The target is holo-[acyl-carrier-protein] synthase.

Target sequence: MLTTGVDFVEIDRIASVLQRYGDRFLRRVFTPGEIAYCRGRAPNLAARFAAKEAVMKSLGTGFRGVGWRDVEVVRAPSGAPSPRLHGRARRRAERLGVTEIAISLSHSRDFAMVVAVASRPDTDESREAAAATLWGDDTAPRSG

Starting binder: SLADVFKEGLETMRGVVRRFRRRAKHFTQEDFKVIIKQFVELLGKVGNEEIAEAAKKQEKKIKKAAKKGPDAFFDQFEKAVDKMKEVLDEVLSR

Structure prediction before any mutation:
């Protein structure tokens, strides 16, 4: 089954929450890798926040019972942003038969907007490659 | 159906853009560029060349409207969503 998700986040809202809550906000919403990549920059954080919302919409759910960190934005080998699913988000995607989620991120000075499309690949080879990216079965410091 | 999936995606995007229009204090060309990019990206994910070409034609119309100002941009964006829903039905129903 194919589904879509679209969302946006105002960058000023992210900046305000970051100013008020600091590290508590960062650790609640973002993985250590996302925190390291974004380096406190509000536009990058807003884009990842919107990506989490868009991806969860594409899975037909809100964040009830799914943690913000269950959807992680990573870099594909090409350098493009890609989602990685953990915990309850991963189990939701598996239950739906979703093995690929493609995302596009963009931001202005004012907001970030993300499009997500959750799908099943056309071939077994494509499905295996997409699933490996989505699940994060390859752990960088150790062979996966 | 595949058409229904992307029509739903377009309706979601329309809602997001309408919310942006209601909440923003001002509009910039950069804001319009973000919206246009994501419109084209969504329709590109259909994986159909006819849909992608139709989306590019709509992109040109929306860009032209953006130069006239925010109202023209948003009005043309609404028309582009409606047009692409028709194109999705026509192309993907075959």
């Amino acid at each position: 089954m194919l589904t879509t998700g679209v969302d946006f986040v105002e960058i000023d809202r992210i900046a305000s929450v970051l100013q008020r809550y600091g590290d508590r906000f960062l650790r609640r919403v973002f993985t250590p890798g996302e925190i390291a990549y974004c380096r406190g920059r509000a536009p990058n954080l807003a884009a990842r926040f919107a990506a989490k919302e868009a991806v969860m919409k594409s899975l037909g759910t809100g964040f009830r019972g799914v943690g913000w960190r269950d959807v992680e934005v990573v870099r594909a080998p090409s350098g493009a942003p890609s989602p990685r699913l953990h915990g309850r988000a991963r189990r939701r995607a598996e239950r739906l038969g979703v093995t690929e989620i493609a995302i596009s991120l963009s931001h202005s000075r004012d907001f970030a907007m993300v499009v997500a499309v959750a799908s099943r690949p056309d071939t077994d080879e494509s499905r295996e490659a997409a699933a490996a990216t989505l699940w994060g079965d390859d752990t960088a410091p150790r062979s996966g | 159906s595949l058409a229904d999936v992307f029509k739903e995606g377009l309706e979601t995007m329309r809602g997001v853009v309408r919310r942006f229009r209601r909440r923003a204090k001002h509009f910039t060309q950069e804001d319009f560029k973000v919206i246009i990019k994501q419109f084209v990206e969504l329709l590109g994910k259909v994986g159909n060349e006819e849909i992608a070409e139709a989306a590019k034609k709509q992109e040109k119309k929306i860009k032209k409207a953006a130069k006239k100002g925010p109202d023209a941009f948003f009005d043309q964006f609404e028309k582009a969503v409606d047009k692409m829903k028709e194109v999705l039905d026509e192309v993907l129903s075959r």

Every structure and binding outcome here comes from computation rather than experiment.

On the binder's second helix, E30 touches target S108 and hydrogen-bonds to the R109 backbone, while V34 rests against target S106, H107, S108 and F111. What is the net effect of E30→Y/V34→Y? A predicted loss in binding, with no reliable placement on the target. Two tyrosines may be too bulky here. The starting design remains the current lead.

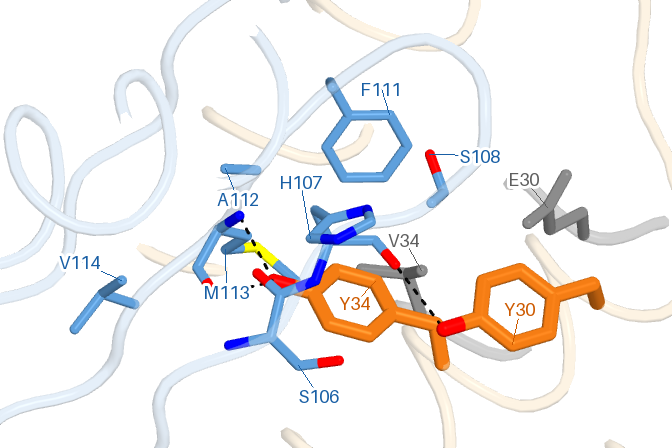
E30→Y/V34→Y near target S106, S108 and F111, with old side chains gray, new ones orange and target residues blue. Only one of the repeated predictions is pictured each time, with dashes for its possible hydrogen bonds; a bond that most other predictions lack is treated as absent in the text.

Binder Q38 hydrogen-bonds to target S104 and the backbones of S104 and M113, and also touches S106 and V115. We need a binder at least as good as the current lead, so does E30→N/Q38→N clear that bar? No, it is predicted to fall short. Its pose is uncertain, but asparagine, one carbon shorter than glutamine, may not reach those partners.

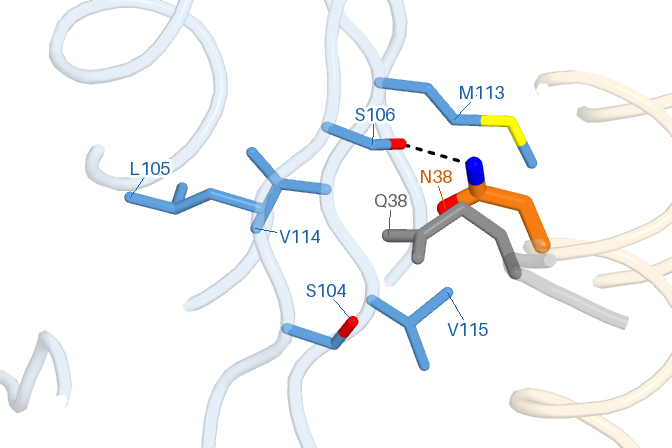
Q38→N beside target S104, S106 and M113.

Should we expect E30→K/Q38→F, which replaces the same hydrogen-bonding residues, to leave binding intact or change it? Change it for the worse, the prediction says, and no clear pose emerges. Phenylalanine cannot reproduce the amide's hydrogen bonds, and lysine brings positive charge near target R109; either could be responsible.

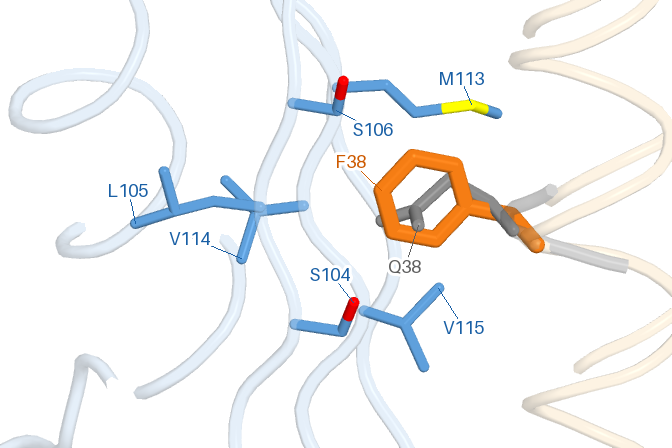
Q38→F beside target S104, M113 and V115.

Binder G9, on the first helix, grazes target T4 and V6, and binder H26, in a loop, just reaches target D110. Does G9→I/H26→Y weaken or strengthen binding? It weakens predicted binding. There are no dependable contacts to explain why, though isoleucine may need more room than glycine leaves.

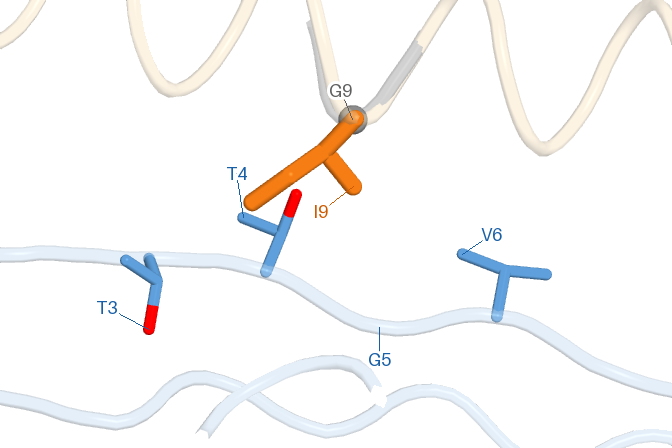
G9→I, laid onto the earlier design's pose, near target T4 and V6.

Binder L42, on the second helix, lies against target T4 and V115. Would E30→L/L42→S, which also replaces the glutamate beside target S108, hurt how this binder sticks? Yes, it is predicted to hurt, and the pose is unresolved. Serine probably gives up hydrophobic contact, though its effect cannot be separated from the other edit's.

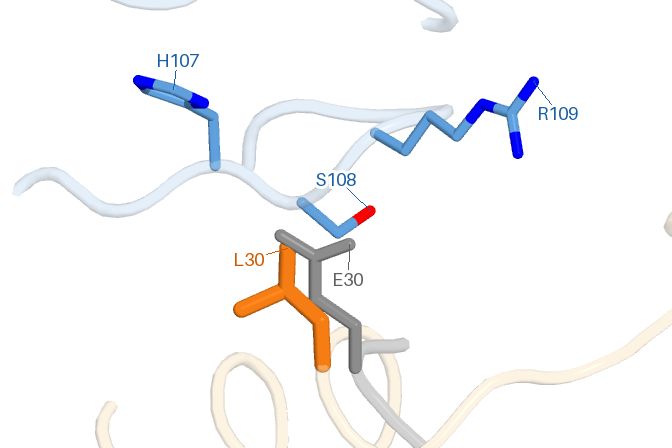
E30→L near target H107, S108 and R109.

On the first helix, binder M13 contacts target V6. What does M13→R do to binding overall? The computed result is a net loss, without a trustworthy pose. This edit stands alone, so it carries the blame, plausibly because it puts a charge against a hydrophobic surface.

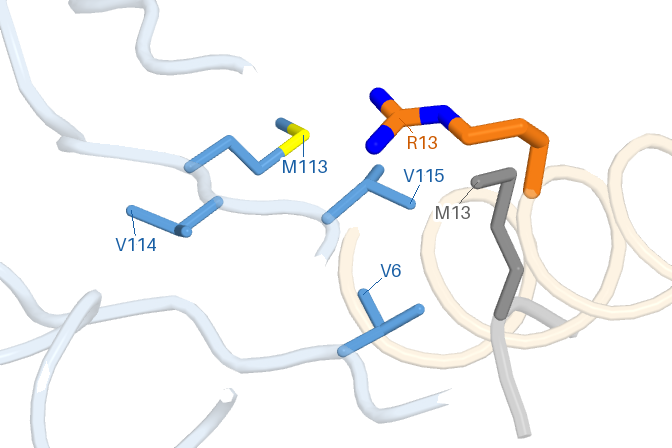
M13→R near target V6, M113 and V115.

Binder V5 touches target L2 and T3. Binder D31 hydrogen-bonds to target S108, touches F111 and sits near the like charge of D110. Does V5→L/D31→F at least match the current lead? No, this candidate is predicted to fall short, and cannot be placed with confidence. Losing the hydrogen bond may outweigh any relief from repulsion.

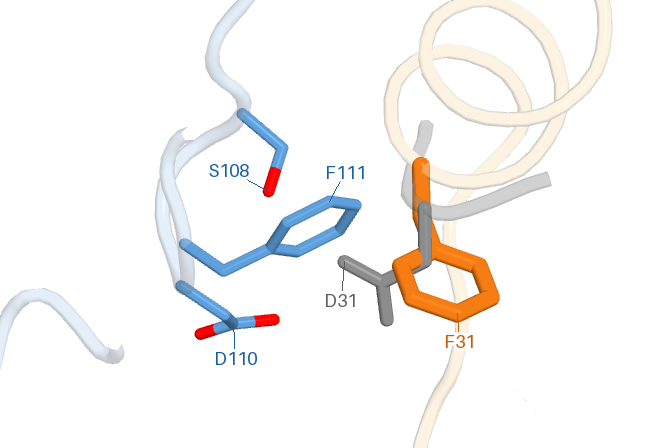
D31→F beside target S108, D110 and F111.

Binder V16 sits against target V6, D7, F8 and M113. Should V16→I/D31→Y, again replacing the aspartate bonded to target S108, leave binding intact or change it? Predicted binding changes for the worse, with no settled pose. Both candidates with a ring at binder position 31 lose ground, suggesting a poor fit, although neither isolates that edit.

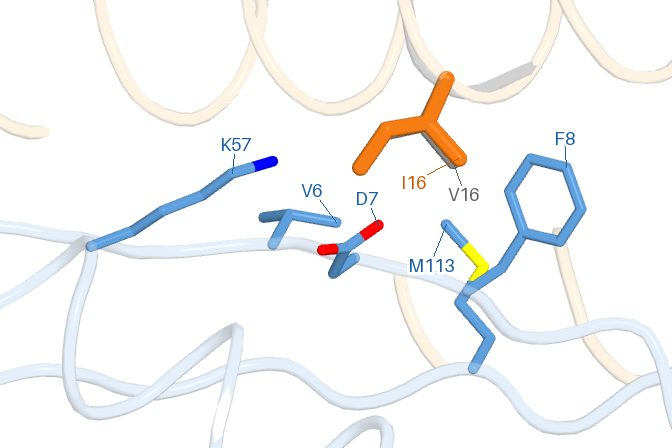
V16→I, laid onto the earlier design's pose, near target V6, D7 and F8.

Binder V34 and Q38 both touch target S106. Does V34→H/Q38→F strengthen binding or weaken it? It is expected to weaken it. The placement is doubtful, but two rings a helical turn apart could crowd the target's strand while sacrificing the glutamine's hydrogen bonds.

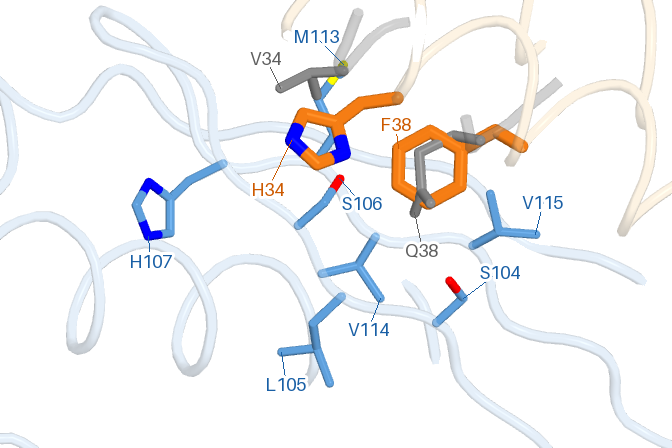
V34→H/Q38→F near target S104, S106 and M113.

Binder F20 meets target F8 and F111, along the helix from where binder M13 meets target V6. Would M13→L/F20→Y hurt binding? Yes, it is predicted to, conservative as the edits look. No reliable pose shows why; burying tyrosine's hydroxyl or branching the side chain at position 13 could each be costly.

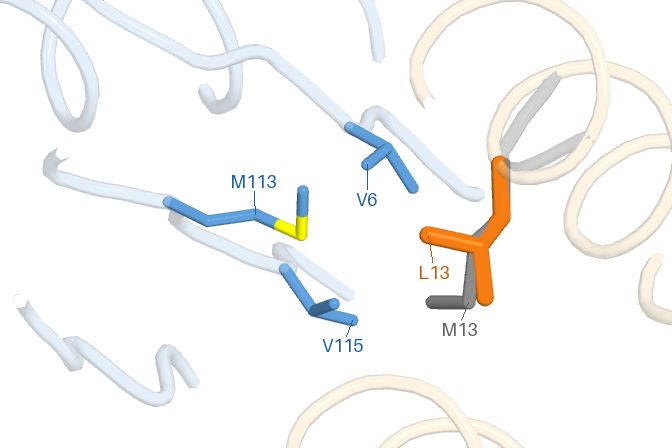
M13→L near target V6, M113 and V115.

Binder T12 also touches target V6, while binder V34 covers target S106 through S108. What is the net effect of T12→R/V34→K? A loss in modelled binding, with the pose left uncertain. Tyrosine, histidine and lysine at position 34 all accompany losses, hinting that compact valine fits better, though each comes with a second edit.

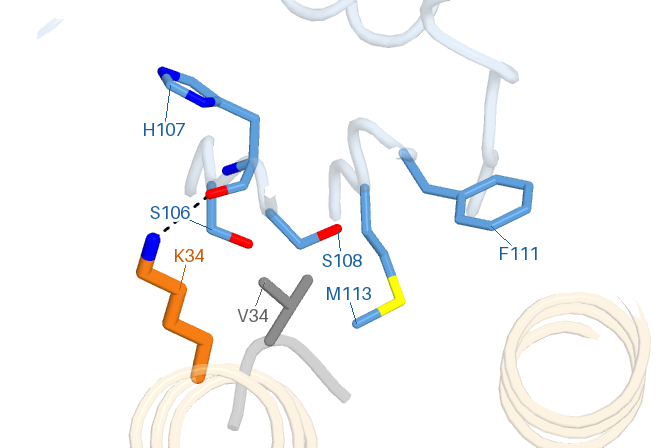
V34→K beside target S106, S108 and F111.

The current lead is still the starting design, with its F20 against target F8 and F111 and its second-helix K45 against target V117. Does F20→I/K45→L clear that bar? Yes, and it is predicted to surpass it by far. Binder I20 and L45 keep those same partners, while binder L42 loses touch with target V115. Leucine probably suits a valine neighbor better than charged lysine does, and isoleucine may fit more easily against the two rings. Neither can be credited alone, and both carry forward.

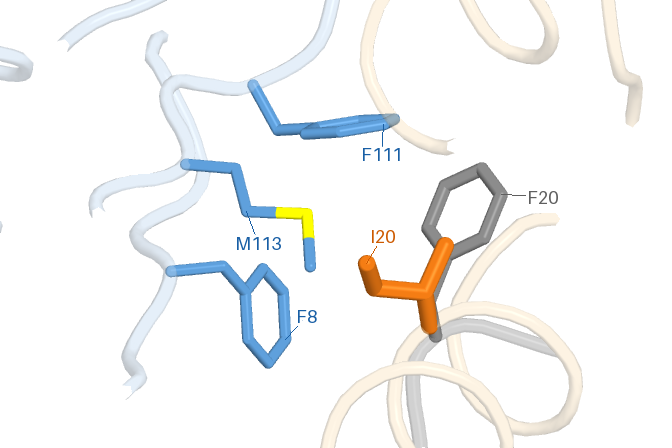
F20→I beside target F8, F111 and M113.

In this new lead, binder V5 still touches target L2 and T3, and binder Q38 still bonds to target S104 and M113. Should we expect V5→L/Q38→F to leave binding intact? No, predicted binding becomes far worse, with no credible pose, and both edits are dropped. Every candidate replacing Q38 loses, consistent with its hydrogen bonds mattering, though it is never edited alone.

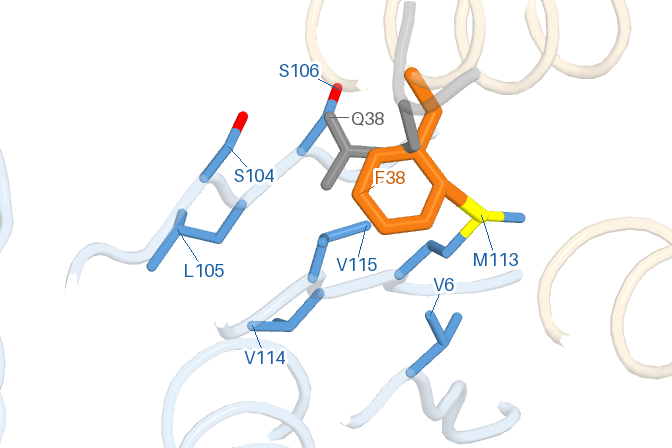
Q38→F near target V6, S104 and M113.

Binder V16 now contacts target V6, D7 and F8. Does V16→Y weaken or strengthen binding? It greatly strengthens predicted binding, and joins the current lead. Tyrosine keeps those contacts and adds hydrogen bonds to target D7 and K57, probably because its hydroxyl reaches polar partners that neither valine nor isoleucine can bond to.

Elsewhere, binder V5 gains a backbone hydrogen bond to target T4, binder F6 meets target L2, and binder L42 regains target V115. Binder K37 loses contact with target S106, and binder R19 gives up both its salt bridge to target D7 and its unfavorable closeness to target K57.

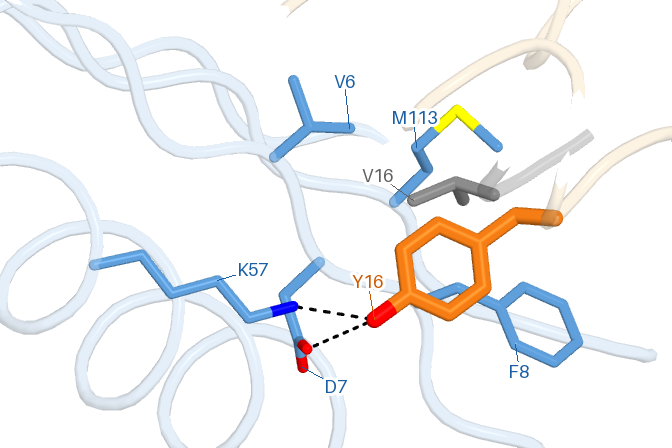
V16→Y among target V6, D7, F8 and K57.

Binder L2 touches the target's own L2, and binder V5 lies against target T3 and T4. Would L2→D/V5→A hurt how the binder sticks? No, it is predicted to help, and both edits are kept. Binder D2 still touches target L2 and now hydrogen-bonds to its backbone. Binder A5 sheds the valine's packing but retains the backbone bond to target T4. The added bond may explain the gain, or the smaller residue may let the helix settle.

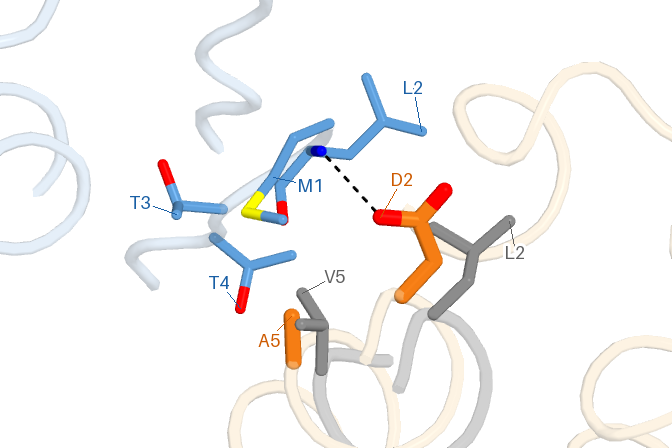
L2→D/V5→A near target M1, L2, T3 and T4.

Binder E30 now simply rests against target S108. What is the net effect of E30→D? Essentially none on predicted binding, so the current lead keeps E30. The shorter aspartate only brushes S108, suggesting that this contact contributes little.

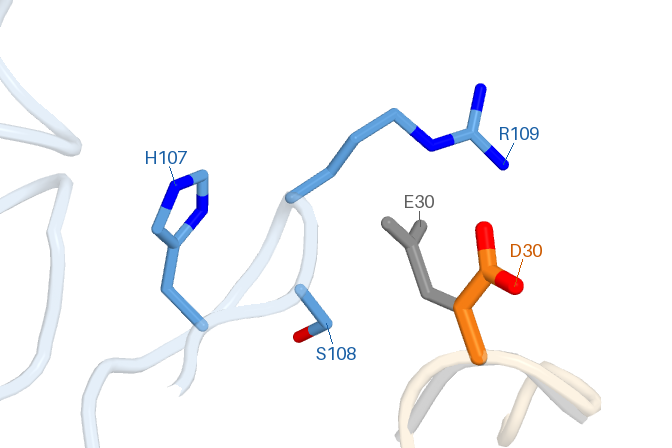
E30→D near target H107, S108 and R109.

The best design overall carries L2→D/V5→A/V16→Y/F20→I/K45→L. It is predicted to bind far better than the start, with a confidently modelled interface.

Final binder: SDADAFKEGLETMRGYVRRIRRRAKHFTQEDFKVIIKQFVELLGLVGNEEIAEAAKKQEKKIKKAAKKGPDAFFDQFEKAVDKMKEVLDEVLSR

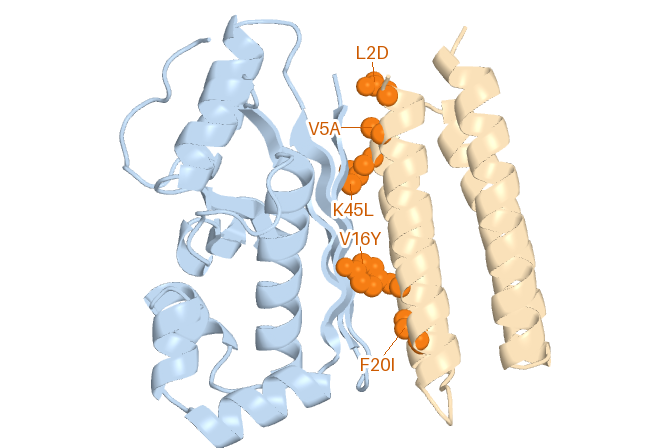
The whole final complex, with the target pale blue, the binder pale orange and side chains that differ from the start as orange spheres.

So what does this target want? The predictions favor hydrophobic side chains along its strands, together with well-placed hydrogen bonds. On the binder's first helix, the clearest preference is tyrosine at 16, reaching target D7 and K57. Binder M13 covers target V6, and aspartate at 2 with alanine at 5 is favored as a pair. So are aliphatic residues at 20 and 45, the former facing target F8 and F111, the latter target A102 and V117.

On the second helix, paired edits suggest keeping Q38 for its bonds to target S104 and M113, D31 for its bond to target S108, a compact V34 and a hydrophobic L42. Binder position 30 accepts either acidic residue. The predictions disfavor arginine at 13 and, less certainly, rings at 31, 34 or 38, a shortened amide at 38, and added bulk at 5 or 9.